Researcher: The target is a murein hydrolase activator EnvC family protein from Piscirickettsia salmonis, possibly just one domain of it.
Target sequence: MKDQLVTIISTSIDEKSKRLVDLYKNEKRLLALIEQLDQESLKFVQSQVKSFSLMKKQLLCPFNYINYDQAIKNLVMLRKNKPVFIPIKKGSQVQAAYYGQIVFANQLKGYGQLVIIDHAEGYMSLYGYNQKLLVSKGQWISAGDLIALSGQGSEGIGMYFELRHNNQVVSLKDWCQKINLA
Starting binder sequence: SPDETDMIKLRNAIKNLKKGISPAKNGKKIPKSIIKDNAKFAKSVLSNPAVKGTPEYKELKKLFKEFKKLTS

Predicted structure:
């Protein structure tokens, strides 16, 4: 009995350890990518739109246009400084959270087909697990523009979303528009 | 004939070139990397035979010619 329990616990620890290593490697790849992004174009885009820092509680986040389970919405909004996974059917519309420039629109291991929008002032939004990208690097984006169709990733069928400031994930509760709880 | 995705990409390319043309007409310098990337995207959309019969294609072709002239 004890030997079977120790084996079950040891296997579970090994699986969690491998997942943590994979997540760490994925984040390292993302940060390395972000380090290489061209900063010159951002000054040009920033002169065209209202500053991102003024958009607290006003961003168009996936929860604002995707209808899904209320319990999941509440759980997602309580998680501080973490990315979110939103389970939705494949081919769902993915919209830009705010004005900016597409600085990446390609495959990245651990994120699937990934769009990164640079909003200037050190802010970026990331949209992972897409099955089809509708934009390319260098494009100027307006809030609400359709940028991708959702697909699947390691967390299942759905959408990956995060917001960063100075390469640190920020709390979506502080930035996203009020969630429609109909 | 084009599908919904083809038309979305076509309209995105039009919107993007317009955003570049306006500041270029006012003498603002557009970074060379932005010029290259936007020209590549527009060219790829113009190469899609499914959209060649649309009024939006004609508009994109006109805007691309103007964009190249202003940013050369």
């Amino acid at each position: 009995m004890k030997d079977q329990l120790v084996t079950i616990i040891s296997t579970s620890i090994d699986e969690k350890s491998k997942r943590l290593v994979d997540l760490y490697k994925n984040e390292k790849r993302l940060l390395a990518l972000i380090e290489q992004l061209d900063q010159e174009s951002l000054k040009f885009v920033q002169s065209q739109v209202k500053s991102f820092s003024l958009m607290k509680k006003q961003l168009l986040c996936p929860f604002n246009y995707i209808n899904y389970d209320q319990a999941i919405k509440n759980l997602v909004m309580l998680r501080k400084n973490k990315p979110v996974f939103i389970p939705i059917k494949k081919g769902s519309q993915v919209q830009a959270a705010y004005y900016g420039q597409i600085v990446f629109a390609n495959q990245l291991k651990g994120y699937g087909q990934l769009v990164i929008i640079d909003h200037a002032e050190g802010y970026m939004s990331l949209y992972g697990y897409n099955q089809k990208l509708l934009v390319s690097k260098g494009q100027w984006i307006s809030a609400g523009d359709l940028i991708a169709l959702s697909g699947q990733g390691s967390e299942g069928i759905g959408m990956y979303f995060e917001l960063r400031h100075n390469n640190q994930v920020v709390s979506l509760k502080d930035w996203c528009q009020k969630i429609n709880l109909a | 004939s084009p599908d919904e995705t083809d038309m979305i990409k076509l309209r995105n390319a039009i919107k993007n070139l317009k955003k570049g043309i306006s500041p270029a007409k006012n003498g603002k310098k557009i970074p060379k990397s932005i010029i290259k990337d936007n020209a590549k995207f527009a060219k790829s959309v113009l190469s899609n035979p499914a959209v060649k019969g649309t009024p939006e294609y004609k508009e994109l072709k006109k805007l691309f010619k103007e964009f190249k002239k202003l940013t050369s």
The structures and the binding changes we discuss all come from a structure prediction model's view of the interface, and none of it has been measured in a lab.
The first edit is K9->I, in the binder's first helix. The model has no reliable placement for the starting design, so K9 has no contacts we can trust. Is binding gained or reduced with I9?

Modeller: Gained, by prediction, and the improvement is plain. The binder's I9 now rests against L134 of the target. A likely reason is that a greasy side chain suits a leucine neighbour better than a charged lysine does. I9 joins the parent sequence.

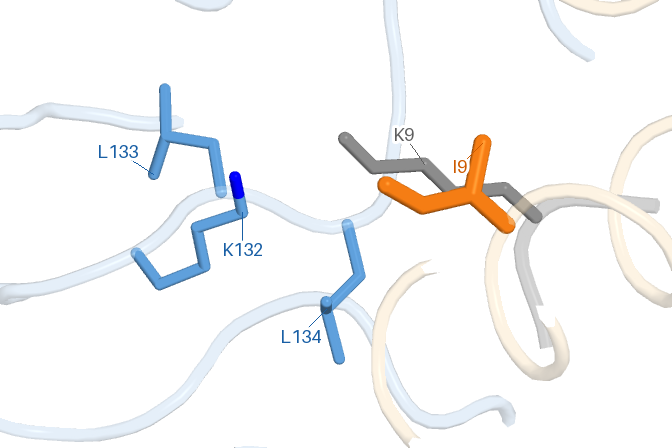
Close-up of K9->I, with the old side chain gray, the new one orange and the target's K132, L133 and L134 blue. Throughout, dashed lines are the polar contacts of just the one model drawn; the text goes by what most predictions agree on, which may be fewer bonds.

Researcher: Next is K15->A, further along the same helix. In the parent sequence, the binder's K15 forms a salt bridge with the target's D145. Is the edit harmful or helpful to the complex?

Modeller: Neither; the predicted effect is roughly neutral. A15 makes no lasting contact with the target, so the salt bridge seems dispensable here. One possible reason is that the binder's K19 also pairs with D145 and may cover for the loss. The parent sequence keeps K15.

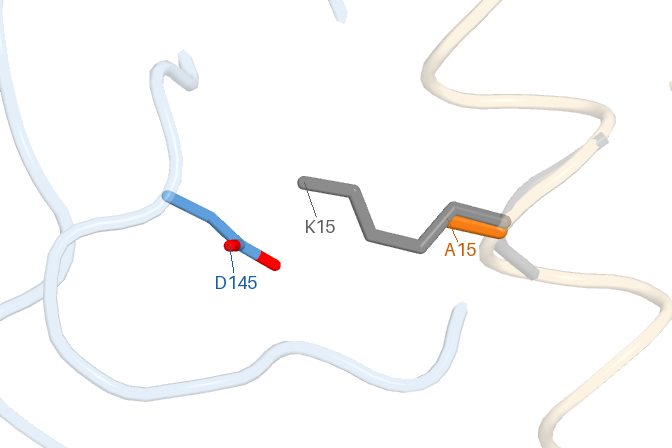
Close-up of K15->A, showing the old and new side chains beside the target's D145.

Researcher: Now helix 2, with D37->Q. The binder's D37 lies against the target's K137 and forms a salt bridge with it. Does the Q37 design show enhanced affinity over the parent sequence?

Modeller: No, the predicted affinity is greatly diminished. The model no longer settles on a placement for the binder, so Q37 has no contacts to read. Glutamine is close to aspartate in character but carries no charge, and losing the attraction to K137 probably matters. D37 stays.

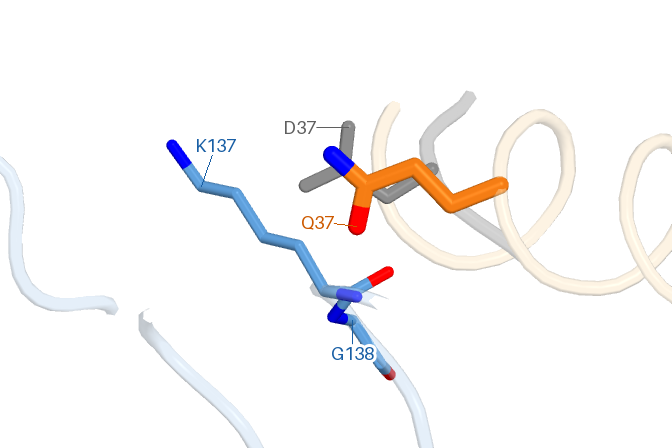
Close-up of D37->Q, with the target's K137 and G138 drawn.

Researcher: Back in helix 1, the edit is N16->Q. The binder's N16 touches Q139 and W140 of the target, and its side chain hydrogen-bonds to the backbone of W140. Is the Q16 design a stronger binder?

Modeller: No, it is predicted to be a much weaker one, and again the model finds no dependable placement. Glutamine keeps the amide but is longer, so the likely problem is size: this spot may not have room for the extra length. N16 stays.

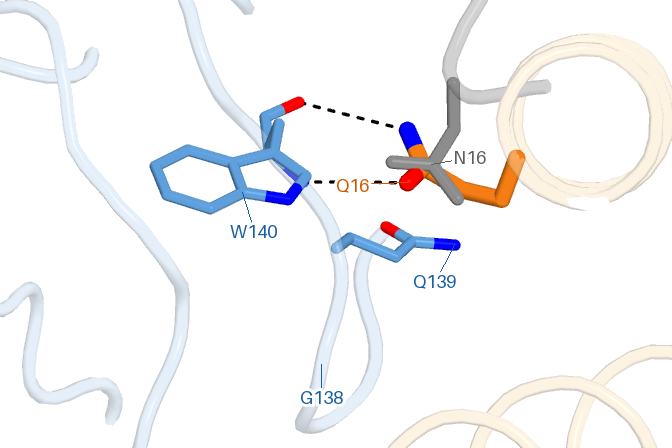
Close-up of N16->Q, with the target's G138, Q139 and W140 drawn.

Researcher: T5->E is near the start of helix 1, where the binder's T5 sits against the target's K132. Is this design worth pursuing for binding?

Modeller: No, it is expected to bind far worse. With no reliable placement, E5 shows no contacts. The result is not obvious, because an acidic side chain near a lysine could have looked attractive. The contacts don't explain the loss, so I would leave the cause open. The parent sequence is unchanged.

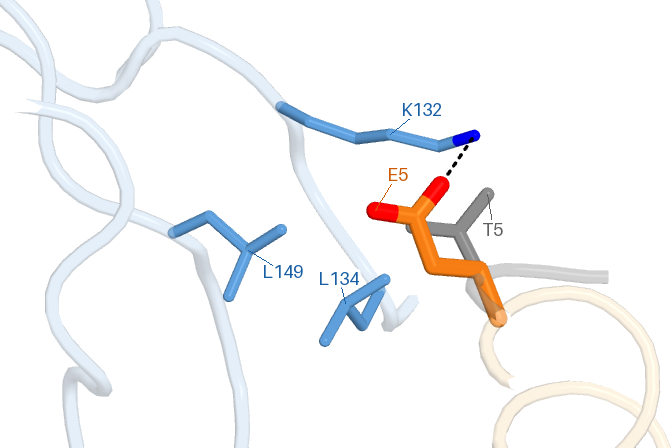
Close-up of T5->E, with the target's K132, L134 and L149 drawn.

Researcher: In helix 2, the side chain of the binder's N38 hydrogen-bonds to the backbone of the target's G138 and also rests on W140. The edit is N38->G. Is binding gained or reduced?

Modeller: Reduced, and by a wide margin in the prediction. The model can't place this design with confidence. Glycine has no side chain, so it can supply neither the hydrogen bond nor the contact with W140, which is the probable reason. N38 stays.

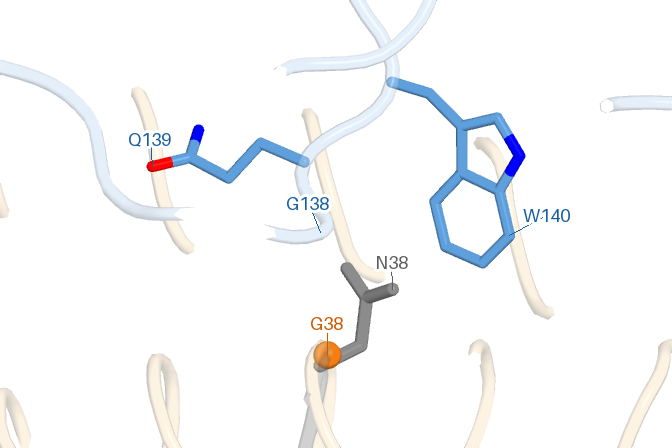
Close-up of N38->G, with the variant laid onto the earlier design's pose and the target's G138, Q139 and W140 drawn.

Researcher: K28->F is in the loop between the helices. The binder's K28 makes only slight contact with the target's S47. Is the edit harmful or helpful to the complex?

Modeller: Harmful, according to the prediction, though less severely than the last few losses. F28 does find a partner, lying against the target's F44. Two aromatic rings meeting would normally look favourable, so the contacts don't account for the decline. K28 stays in the parent sequence.

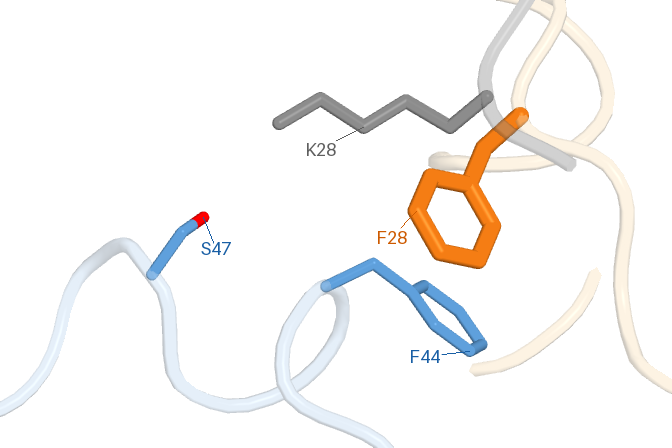
Close-up of K28->F, with the target's F44 and S47 drawn.

Researcher: Returning to N38, with its hydrogen bond to G138 and its contact with W140, the edit is now N38->E. Does this design show enhanced affinity over the parent sequence?

Modeller: No, the modelled affinity falls sharply, and no trustworthy placement emerges. Glutamate is longer than asparagine and brings a negative charge in place of a neutral amide. Either difference could be responsible, and this edit alone can't separate them. N38 stays.

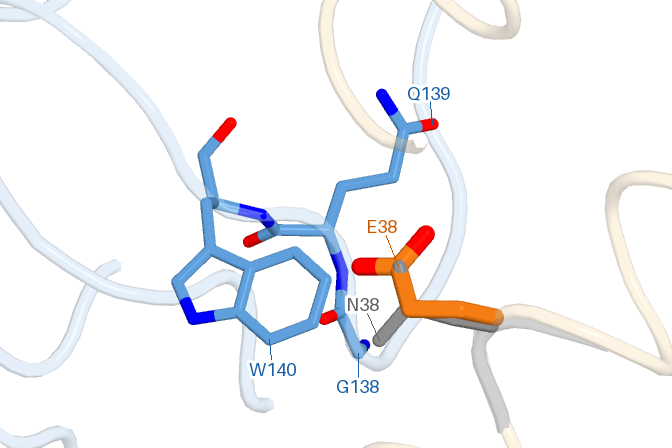
Close-up of N38->E, with the variant laid onto the earlier design's pose and the target's G138, Q139 and W140 drawn.

Researcher: Position 16 comes up again as N16->I. It replaces the asparagine that touches Q139 and W140 and hydrogen-bonds to the backbone of W140. Is the I16 design a stronger binder?

Modeller: No, it is predicted to be far weaker, again without a confident placement. Isoleucine's side chain can't form hydrogen bonds, so the link to W140 can't be kept. That is the likeliest cause, and it suggests that a greasy side chain is no substitute for a polar one here. N16 stays.

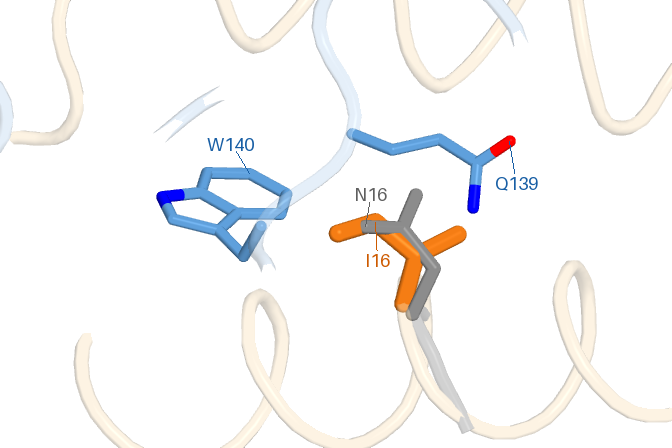
Close-up of N16->I, with the variant laid onto the earlier design's pose and the target's Q139 and W140 drawn.

Researcher: K19->F is one of the busier positions in helix 1. The binder's K19 rests on W140, hydrogen-bonds to that residue's backbone and to S142, and forms a salt bridge with D145. Is this design worth pursuing for binding?

Modeller: No, the prediction is that it binds worse. F19 lies against the target's Y99 and W140, but the hydrogen bonds and the salt bridge are gone. Elsewhere, the binder's N12 gains contact with Q139 and S33 gains a hydrogen bond to S41, while N16, I34 and N38 all lose contact with W140. The aromatic contacts probably don't repay the lost charge and polarity. K19 stays.

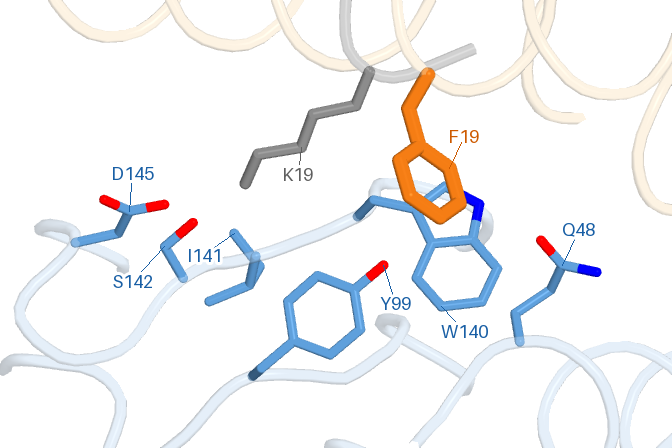
Close-up of K19->F, with the target's Q48, Y99, W140, I141, S142 and D145 drawn.

Researcher: At the same lysine, with the same contacts to W140, S142 and D145, the edit is K19->R. Is binding gained or reduced?

Modeller: Gained, and the predicted improvement is large. R19 repeats every contact of K19: W140 and its backbone, S142, and the salt bridge with D145. Arginine keeps the positive charge, which fits the preserved pairing, but an unchanged set of contacts doesn't explain so big a gain. R19 enters the parent sequence alongside I9.

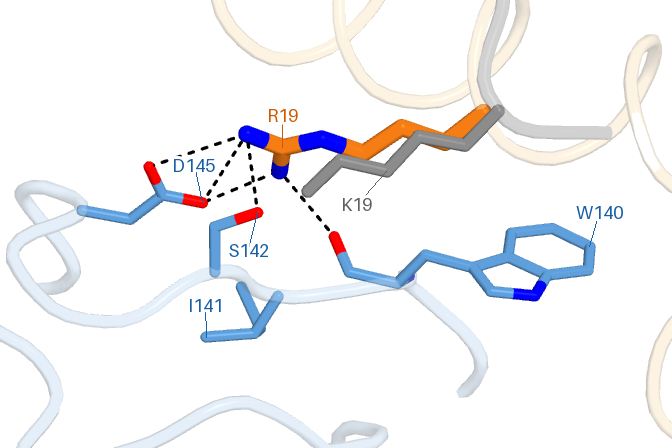
Close-up of K19->R, with the target's W140, I141, S142 and D145 drawn.

Researcher: From that parent sequence, the edit is R19->M. It removes the arginine that now holds W140, S142 and D145. Is it harmful or helpful to the complex?

Modeller: Harmful, with a large predicted loss. M19 touches Y99 and W140 but makes none of the polar contacts. The binder's T5 gains contact with L134, and K15 gains a hydrogen bond to S142. Against that, N12 loses its hydrogen bond to the backbone of L146, D37 its salt bridge with K137, and N38 its contact with W140. As with F19, an uncharged side chain can't pair with D145, which is the likely weakness. R19 stays.

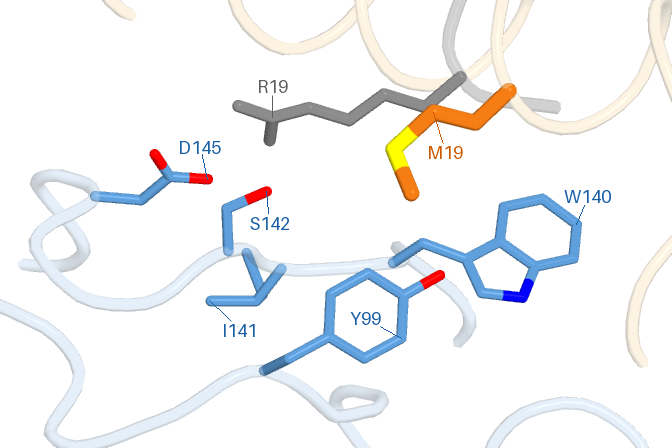
Close-up of R19->M, with the target's Y99, W140, I141, S142 and D145 drawn.

Researcher: F41->L is in helix 2, where the binder's F41 sits against S136 and Q139 of the target. Does the L41 design show enhanced affinity over the parent sequence?

Modeller: No, the predicted affinity is much diminished. L41 still reaches Q139 but not S136. Other contacts go too: P31 with E40, I34 with S41, and the salt bridge between D37 and K137. Leucine is smaller and lacks the aromatic ring, so it probably fills this spot less well. F41 stays.

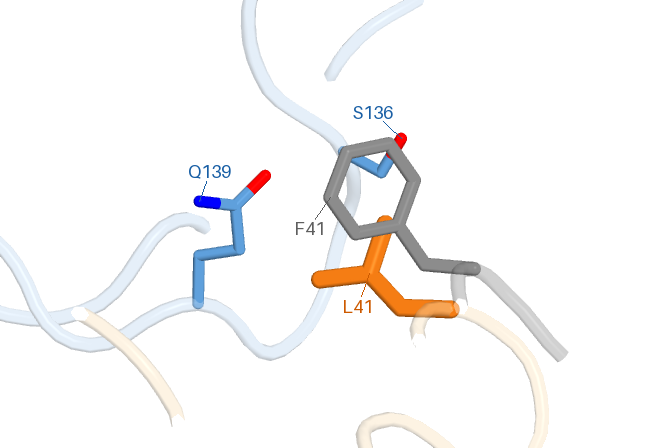
Close-up of F41->L, with the target's S136 and Q139 drawn.

Researcher: Also in helix 2, the binder's I34 touches four target residues: S41, F44, Q101 and W140. The edit is I34->F. Is this design a stronger binder?

Modeller: No, it is modelled as a far weaker one. F34 keeps only W140. The binder's T5 gains L134, but N12 loses its hydrogen bond to the backbone of L146, and I30 and N38 both lose W140. The larger ring may simply be too big for a site that isoleucine fits. I34 stays.

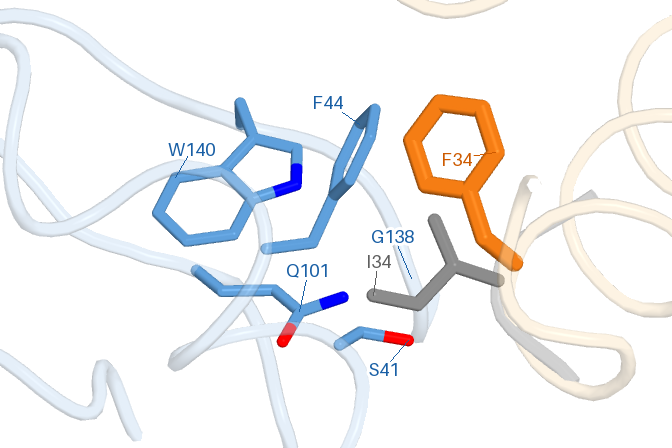
Close-up of I34->F, with the target's S41, F44, Q101, G138 and W140 drawn.

Researcher: N38->Q is tried in the parent sequence that carries R19. N38 still hydrogen-bonds to the backbone of G138 and rests on W140. Is this design worth pursuing for binding?

Modeller: No, it is expected to bind far worse, and its placement can't be trusted. Glutamine has the same amide on a longer side chain, so length is the likely difficulty. That also fits the loss with glutamate, while glycine fails to supply any side chain at all. N38 stays.

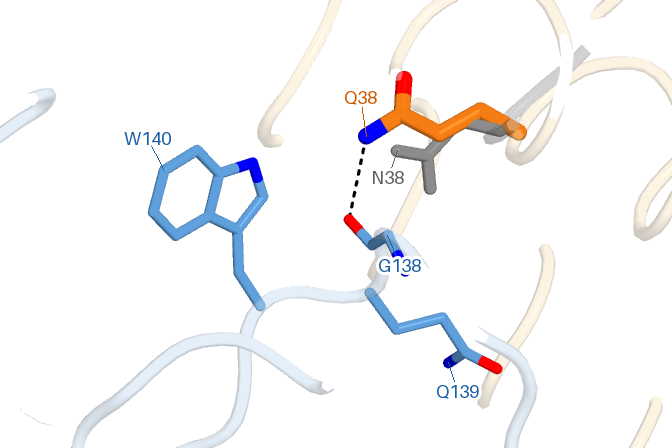
Close-up of N38->Q, with the target's G138, Q139 and W140 drawn.

Researcher: In helix 1, the binder's I8 sits against the target's L146. The edit is I8->N. Is binding gained or reduced?

Modeller: Reduced, with a large predicted drop and no confident placement. Asparagine is polar, so it is probably a poor match for a leucine that isoleucine suits well. I8 stays.

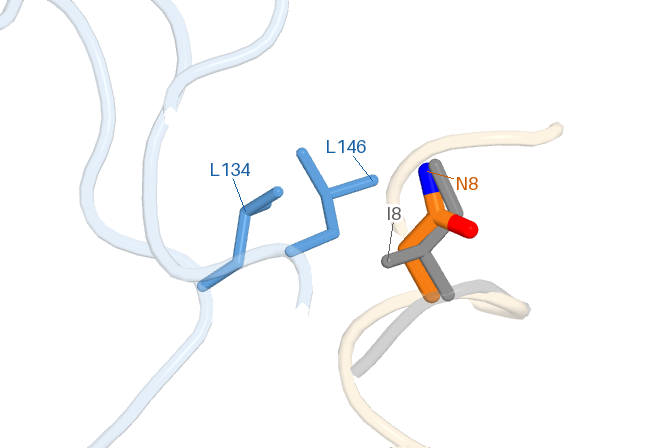
Close-up of I8->N, with the variant laid onto the earlier design's pose and the target's L134 and L146 drawn.

Researcher: At position 16, the edit is now N16->S. In this parent sequence N16 touches Q139 and hydrogen-bonds to the backbone of W140. Is it harmful or helpful to the complex?

Modeller: Helpful, by a plain margin in the prediction. S16 keeps both contacts. Elsewhere, the binder's T5 gains L134 and R19 gains I141. Serine is small and still polar, which may be what this spot wants, given the losses with the longer glutamine and the greasy isoleucine. S16 joins the parent sequence.

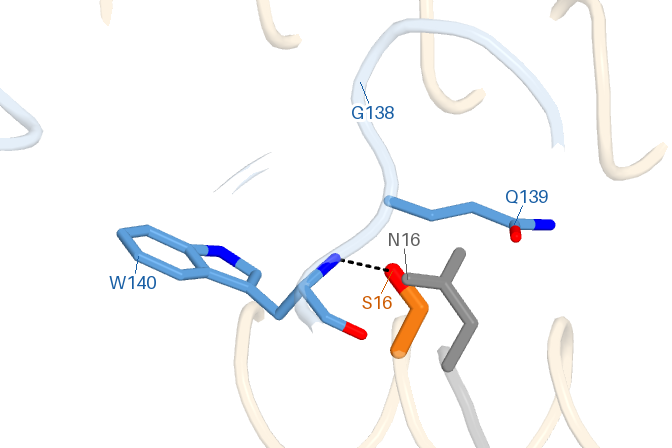
Close-up of N16->S, with the target's G138, Q139 and W140 drawn.

Researcher: Which design is the overall best, then?

Modeller: The one carrying K9->I + K19->R + N16->S. It is predicted to bind far better than the starting design, and the model now places it with confidence.
Final binder sequence: SPDETDMIILRNAIKSLKRGISPAKNGKKIPKSIIKDNAKFAKSVLSNPAVKGTPEYKELKKLFKEFKKLTS

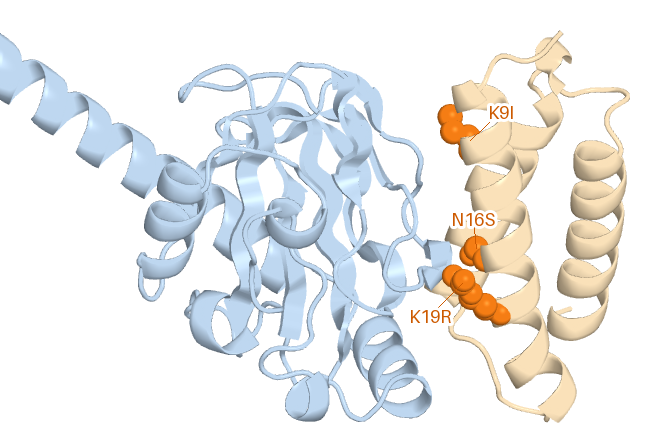
The whole final complex, with the target pale blue, the binder pale orange and the side chains that differ from the start shown as orange spheres.

Researcher: What does this target want from a binder?

Modeller: The predictions favor two helices with different jobs. On helix 1, I8 and I9 offer greasy side chains to the target's L134 and L146. Position 16 favors something short and polar that can hydrogen-bond to the backbone of W140. Position 19 favors a positive charge, ideally arginine, to reach W140, S142 and D145; phenylalanine and methionine both lose ground there. N12 hydrogen-bonds to the backbone of L134 and L146, though no edit tests it.

On helix 2, I34 fits among S41, F44 and Q101, and F41 covers S136 and Q139. Both are best left alone on this evidence, since a larger ring at 34 and a smaller side chain at 41 are each predicted to cost a lot. D37 favors its negative charge near K137. N38 is less clear: it isn't among the final design's main contacts, yet glycine, glutamate and glutamine were all predicted to do far worse in earlier parent sequences, so keeping asparagine is the cautious choice.

Researcher: And what should a designer avoid?

Modeller: Avoid giving up the charges at 19 and 37, lengthening the side chains at 16 or 38, or putting a polar residue at 8. An added contact is no guarantee either: F28 gains an aromatic neighbour and is still predicted to bind worse. K15 looks more forgiving, since alanine there was about neutral, though that was seen before R19 and S16 were in place. T5 is best kept, even though the contacts don't say why glutamate fails.